# Designing a minibinder for a CBS domain-containing protein

The target is a CBS domain-containing protein from Bacteroidota.

Target sequence: MNPDTPIREIMTTNLITVGPDRTVEAIQELFRENEFHHIPVVDRGERLIGIISKEDVFKLSYVLSLQTTGKKYSEKEYQSLKATDIMTRYPVTLDPDDTVGLAADIFLANKFHALPIVEDDQLMGLVTTHDLLSYRFGEPMPPKQEEVFEEEL

Starting binder sequence: SLALILEIVRYIVAPFKEAGIDPDEAAREFEEVYEESKSKTPEERFELAIAWLENIKGRVGKDEKYLSKLSPKKIERFARILTHALNEAQ

Predicted complex (target, then binder):
């Protein structure tokens, strides 16, 4: 597809997000009940403050299972952990007018798999490596969309 | 890899081509930042990226259409992009 396509055209805008005080247990349930692998953490103004991956929660649960005594993460302490205790702070972001090509090169140069899309400090959407692959190699493009007629020059 | 970092640089500077910033030349200049970054901490790499971006800002002149694309917040965002890529290349 056209690498100059603005991110706003492919980003997911129907997001489930959590606040800073949402418990890890509730976040784990959100991942269990849904197909997404990333949850942005936002404040009351919908400003992005962090991001949590399903892998982050899985790694925490695995470490806890190995520490049967629970001295570092006792069951009570685990139940009190919040989004801000496990989130990645200051994630790499793009804005809606950045391009798919830039997003692709960022993903290729890094190990993370999601880019929050931010404009004026507010979370506008999310793009994942899966979204880019689905956009480029998924179902055939809808026949009416003019981006299909842009030749790769 | 270095090649991917330089493609990111080209994308970042592409809007400033008509202001006199040649993307290929900017990429070659950033290669020097890449080499210097090998001996730096993550915090120092961020400072190198900031300094490089501030140099670009100084070269686009006073036209508000270019200066607004290099506000302090946008420079910080681009610096984080470049820094993460530099860290992964190590």
């Amino acid at each position: 597809m056209n690498p100059d396509t603005p991110i706003r055209e492919i980003m997911t805008t129907n997001l489930i997000t959590v606040g800073p005080d949402r418990t890890v247990e509730a976040i784990q349930e959100l991942f269990r009940e849904n197909e997404f692998h990333h949850i942005p953490v936002v404040d009351r103004g919908e400003r992005l403050i962090g991001i949590i991956s399903k892998e982050d929660v899985f790694k925490l649960s695995y470490v806890l299972s190995l520490q049967t005594t629970g001295k570092k993460y006792s069951e009570k302490e685990y139940q009190s952990l919040k989004a801000t205790d496990i989130m990645t702070r200051y994630p790499v972001t793009l804005d809606p007018d950045d391009t798919v090509g830039l997003a692709a090169d960022i993903f290729l140069a890094n190990k993370f798999h999601a880019l929050p899309i931010v404009e004026d400090d507010q979370l506008m959407g999310l793009v994942t490596t899966h979204d880019l692959l689905s956009y480029r190699f998924g179902e055939p493009m809808p026949p009416k969309q003019e981006e299909v007629f842009e030749e790769e020059l | 890899s270095l090649a991917l970092i330089l493609e990111i640089v080209r994308y970042i500077v592409a809007p400033f081509k008509e202001a006199g910033i040649d993307p290929d030349e900017a990429a070659r200049e950033f290669e020097e930042v890449y080499e210097e970054s090998k001996s730096k901490t993550p915090e120092e790499r961020f400072e190198l990226a900031i300094a490089w971006l501030e140099n670009i800002k100084g070269r686009v002149g006073k036209d508000e259409k270019y200066l607004s694309k290099l506000s302090p917040k946008k420079i910080e965002r681009f610096a984080r992009i470049l820094t993460h890529a530099l860290n992964e290349a190590q």

Nothing here is measured: the structures and all effects on binding are computed predictions.

## 1. Candidate A85Y

The replacement A85Y, in helix 5 of the binder, decreases predicted affinity sharply. The original alanine just reaches target A109 and N110, where a target helix gives way to a loop. With tyrosine, the binder cannot be placed reliably on the target. The ring may be too large for the space, although there are no new contacts to confirm this. The starting design remains the parent sequence.

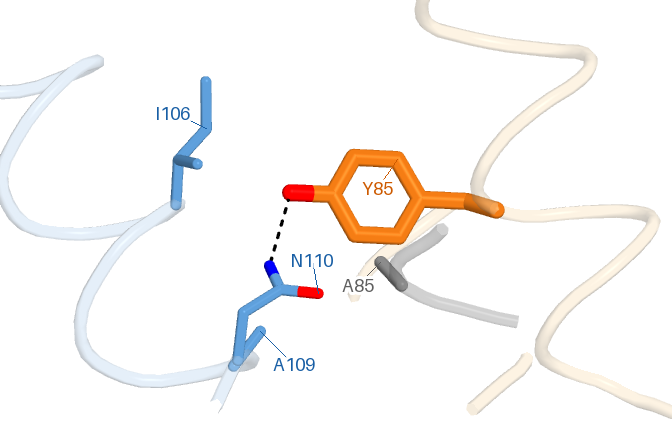
A85Y, with the old side chain in gray, the new one in orange, and target I106, A109 and N110 in blue. In every panel, a dashed line is a polar contact in that particular model; the text goes by what most predictions agree on, which may be fewer bonds.

## 2. Candidate E88A

Predicted affinity increases with E88A, near the end of binder helix 5. Glutamate lies against target N110 and K111, whereas alanine only grazes target A109 and N110. The glutamate forms no salt bridge with the lysine, so it may pay for shedding water and gain little in return. Alanine also generally favors helical structure. E88A enters the parent sequence.

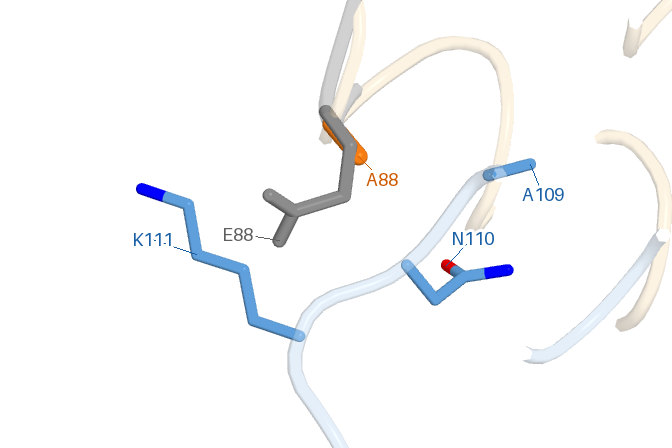
E88A beside target A109, N110 and K111.

## 3. Candidate A88H

At the same position, A88H decreases predicted affinity. Histidine rests against target K111, in place of the light contact that alanine makes with target A109 and N110. A polar ring beside a lysine may be a poor exchange, and the parent sequence keeps its alanine.

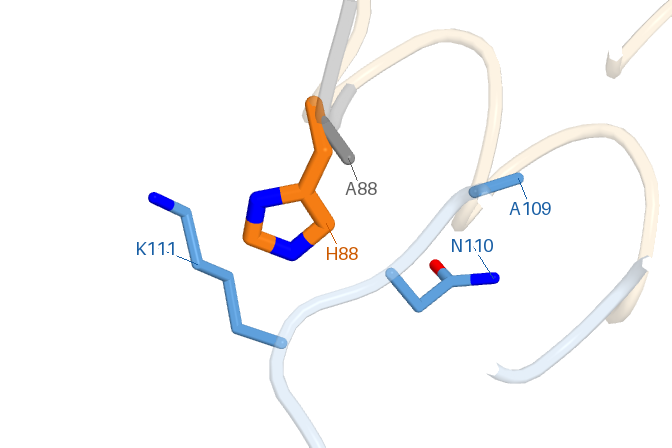
A88H with target A109, N110 and K111.

## 4. Candidate I8V

A large decrease in predicted affinity follows I8V, in binder helix 1. Isoleucine sits against L102, D105 and I106 on the target helix, while the valine candidate has no dependable modelled position on the target. Valine is only one carbon smaller, which suggests that this largely hydrophobic patch needs the full reach of the longer side chain.

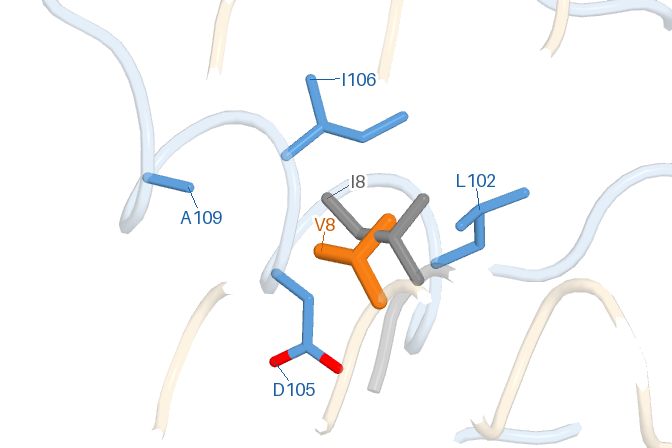
I8V facing target L102, D105, I106 and A109.

## 5. Candidate E7R

Reversing a charge in binder helix 1 with E7R increases predicted affinity. The glutamate is at the edge of contact with target D105, which puts two negative groups near each other. Arginine lies against that aspartate and forms a salt bridge with it, so the gain probably comes from turning repulsion into attraction. The parent sequence now carries E7R and E88A.

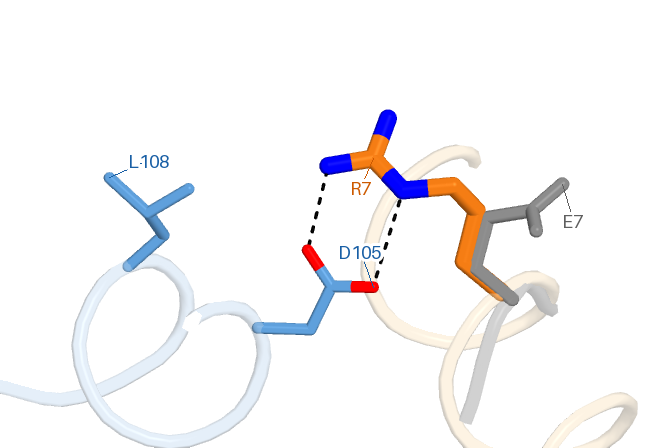
E7R near target D105 and L108.

## 6. Candidate I8N

With I8N, predicted affinity decreases steeply. In the parent sequence, binder I8 is seated against target D105 and I106, but asparagine yields no trustworthy arrangement of the complex. Its short, polar side chain is presumably ill suited to covering the nonpolar surface of target I106.

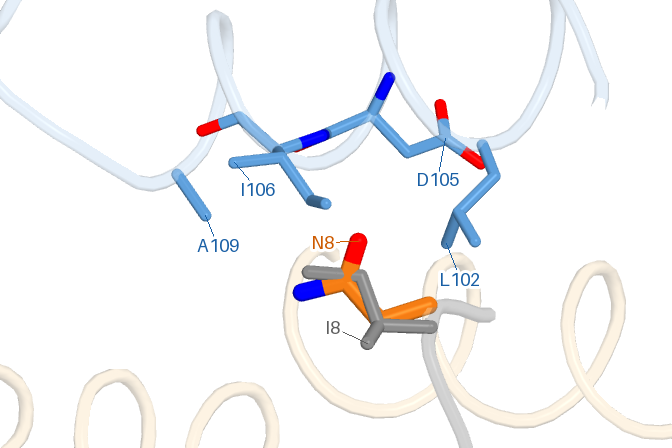
I8N opposite target L102, D105 and I106.

## 7. Candidate I8Y

The aromatic replacement I8Y greatly decreases predicted affinity. Tyrosine keeps the contact with target I106 and exchanges target D105 for L102. Its neighbors in helix 1 lose packing: binder L4 with target L108, binder R7 with target D105, and binder Y11 with target G101. The ring appears to disturb the seating of the helix, and a new hydrogen bond from binder Y11 to target D98 does not make up for it.

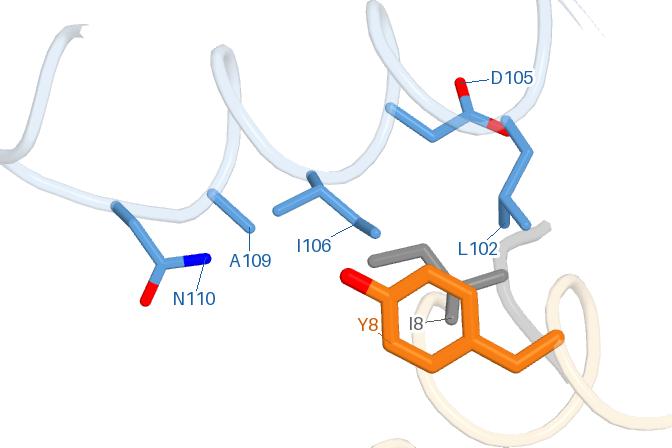
I8Y among target L102, D105, I106, A109 and N110.

## 8. Candidate A88Y

Predicted affinity is essentially unchanged by A88Y. Where alanine only brushes target A109 and N110, tyrosine lies against both and reaches target K111 as well. This end of binder helix 5 evidently has room for a large ring, but the added contact brings no computed benefit, and alanine stays in the parent sequence.

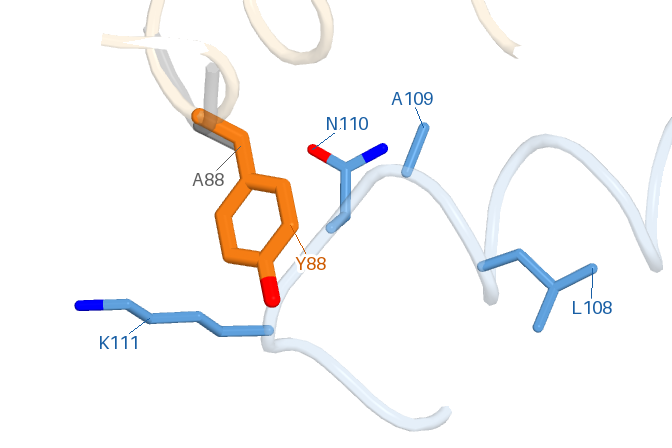
A88Y alongside target L108, A109, N110 and K111.

## 9. Candidate R77G

Removing a side chain from binder helix 5 with R77G causes a large decrease in predicted affinity. Arginine runs along target loop residues T93, L94 and D95 and forms salt bridges with target D95 and D98. Glycine makes no lasting contact, and binder R80 also loses its packing with target Y90. The lost interactions are a likely cause, perhaps compounded by the tendency of glycine to destabilize helices.

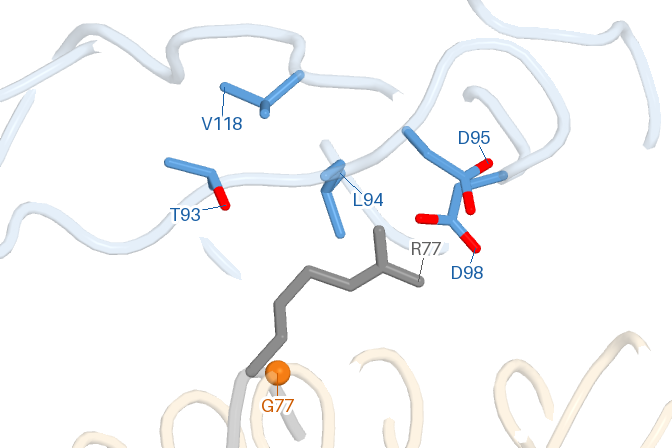
R77G near target T93, L94, D95 and D98.

## 10. Candidate R77Q

R77Q increases predicted affinity. Glutamine gives up the arginine's salt bridges but still lies against target T93 and L94. It forms hydrogen bonds to the backbone and side chain of target T93 and to target D95, while binder K74 picks up a salt bridge with target D98. An amide can both donate and accept hydrogen bonds, which may suit this loop better than a long charged side chain. R77Q joins E7R and E88A in the parent sequence.

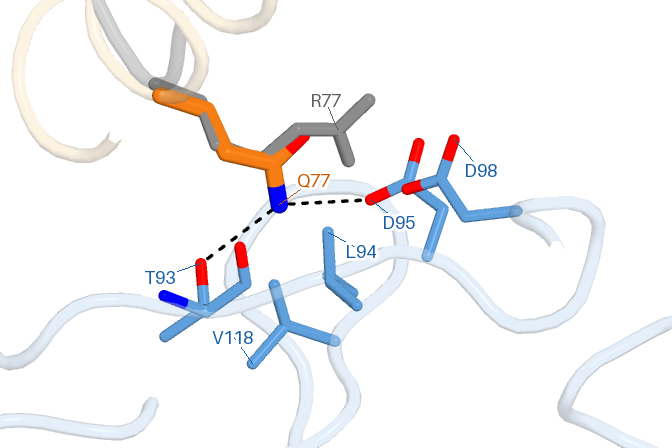
R77Q with target T93, L94, D95, D98 and V118.

## 11. Candidate R7N

When R7N is introduced into binder helix 1, predicted affinity decreases. The shorter, neutral asparagine scarcely reaches target D105, so both the packing and the salt bridge of arginine disappear. Binder I8 gains contact with target L102, but this does not compensate. The result suggests that a positive side chain has value here beyond simply displacing the original glutamate.

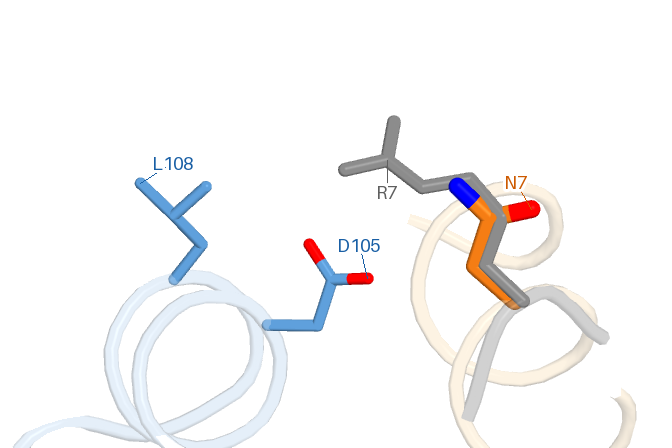
R7N beside target D105 and L108.

## 12. Candidate H84W

Predicted affinity decreases sharply with H84W, in binder helix 5. Histidine rests on target V92, and tryptophan extends this contact to target I106, A109, N110 and F112. Binder Q77 meanwhile trades its hydrogen bond to the backbone of target T93 for bonds to the backbones of target L94 and V118, and binder I8 gains contact with target L102. These contacts do not readily explain so large a loss, though the shift at binder Q77 hints that the bulky ring strains the fit of the helix.

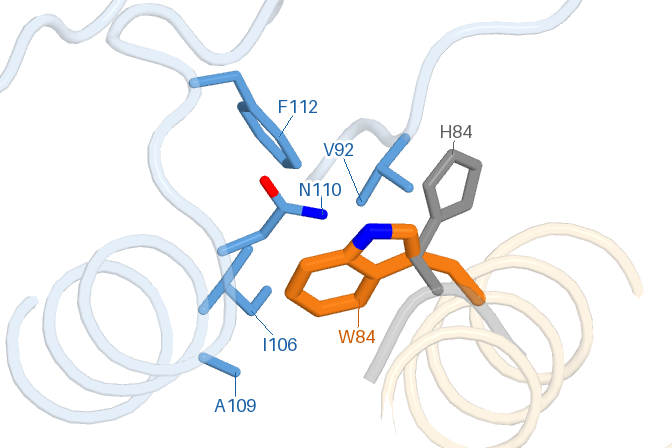
H84W among target V92, I106, A109, N110 and F112.

## 13. Candidate I8M

I8M leaves predicted affinity about where it is. Methionine preserves the contacts of isoleucine with target D105 and I106 and adds target L102, which binder I12 now also meets. A flexible, nonpolar chain seems able to adapt to this patch. With no clear gain, the parent sequence retains isoleucine.

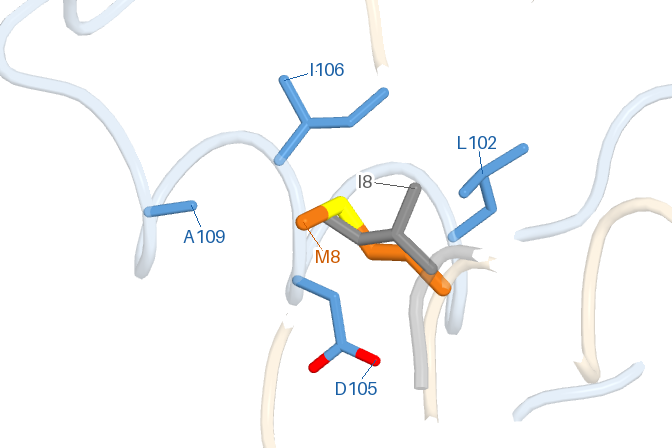
I8M facing target L102, D105 and I106.

## 14. Candidate I8R

Placing a charge at the same position with I8R decreases predicted affinity greatly. Instead of settling against target D105 and I106, arginine only skims target L102, D105 and A109, and the binder shifts. Binder L4 loses its packing with target L108 and A109, as does binder R7 with target D105. New contacts link binder Y11 to target P3 and T99, and binder I12 to target L102. Despite the nearby aspartate, the site is probably too hydrophobic to accommodate a charge.

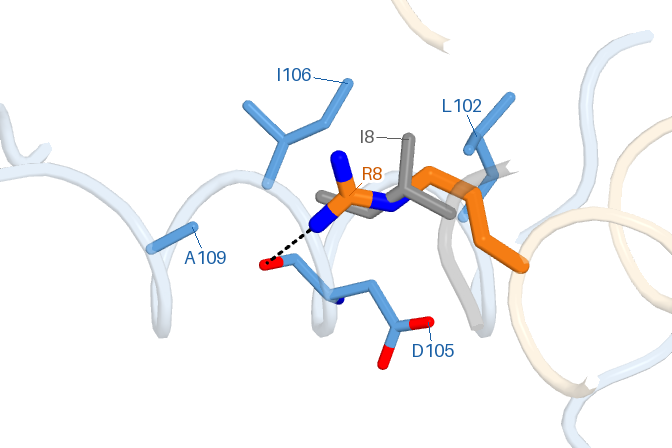
I8R with target L102, D105, I106 and A109.

## 15. Candidate F78R

An increase in predicted affinity accompanies F78R, in binder helix 5. Phenylalanine has no persistent contact with the target, whereas arginine forms a salt bridge with target D98. Binder K74 gives up its own bridge to that aspartate, and binder Q77 no longer lies against target L94. The net gain suggests that position 78 is better placed to engage this part of the acidic loop. F78R is carried into the parent sequence.

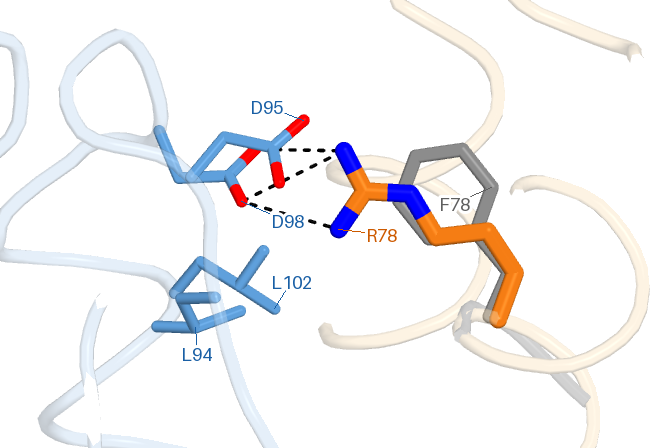
F78R near target L94, D95, D98 and L102.

## 16. Candidate A85R

The replacement A85R decreases predicted affinity. Alanine makes only glancing contact with target A109 and N110, while arginine brings its positive charge close to target K111. Repulsion or crowding plausibly outweighs the contacts gained elsewhere: binder K74 lies against target D95, and binder H84 forms a hydrogen bond with target N110 and meets target F112.

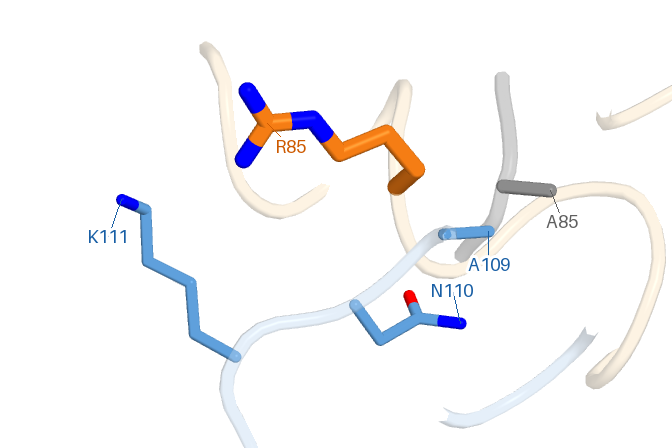
A85R beside target A109, N110 and K111.

## 17. Candidate R7K

With R7K, predicted affinity holds roughly steady. Like arginine, lysine lies against target D105 and forms a salt bridge with it, and binder I8 gains contact with target L102. What matters at position 7 therefore appears to be a positive charge on a long side chain. The parent sequence keeps arginine.

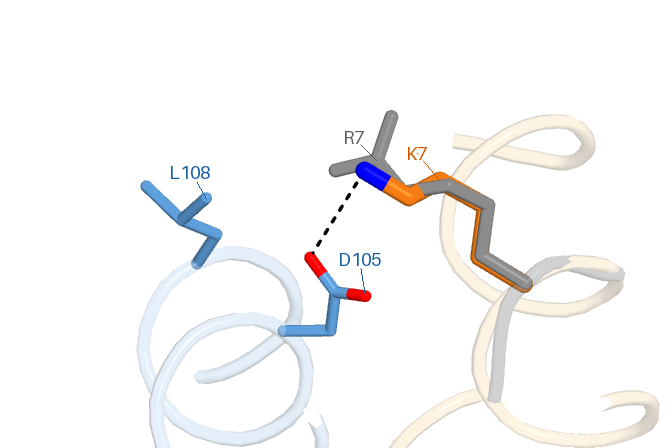
R7K opposite target D105 and L108.

## The resulting design

The best design is candidate 15, which combines E7R, R77Q, F78R and E88A. Its predicted affinity is far higher than that of the starting binder, and its interface is modelled with confidence.

Final binder sequence: SLALILRIVRYIVAPFKEAGIDPDEAAREFEEVYEESKSKTPEERFELAIAWLENIKGRVGKDEKYLSKLSPKKIEQRARILTHALNAAQ

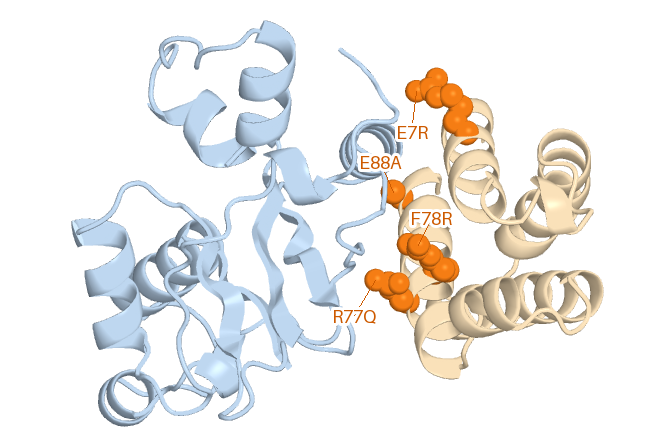
The final complex, with the target in pale blue, the binder in pale orange, and the side chains that differ from the start as orange spheres.

## What the target wants from a binder

On binder helix 1, the predictions favor close nonpolar packing against the target helix, with a positive charge alongside. Position 8 is selective: isoleucine or methionine suits the patch around target I106, while valine, asparagine, tyrosine and arginine all greatly decrease predicted affinity. Binder position 7 does best with arginine or lysine paired to target D105. Binder L4 covers target D105, L108 and A109, and binder Y11 covers target G101 and L102, although neither position is varied here.

On binder helix 5, the predictions favor hydrogen bonds and positive charges facing the target's acidic loop. Glutamine at position 77 engages target T93 and D95, and arginine at position 78 pairs with target D98. Binder K73 and K74 add salt bridges to target D121 and D95, respectively, while binder R80 rests on target Y90 and binder I81 on target V92 and I106. These supporting roles are inferred from contacts alone.

Toward the end of that helix, added bulk brings no predicted gain. Histidine is strongly preferred to tryptophan at position 84, and alanine to tyrosine or arginine at position 85. Alanine also suffices at position 88, where tyrosine is tolerated but glutamate and histidine fare worse. The predictions argue against glycine at position 77, against like charges facing target D105 or K111, and against enlarging a side chain merely to touch more of the target.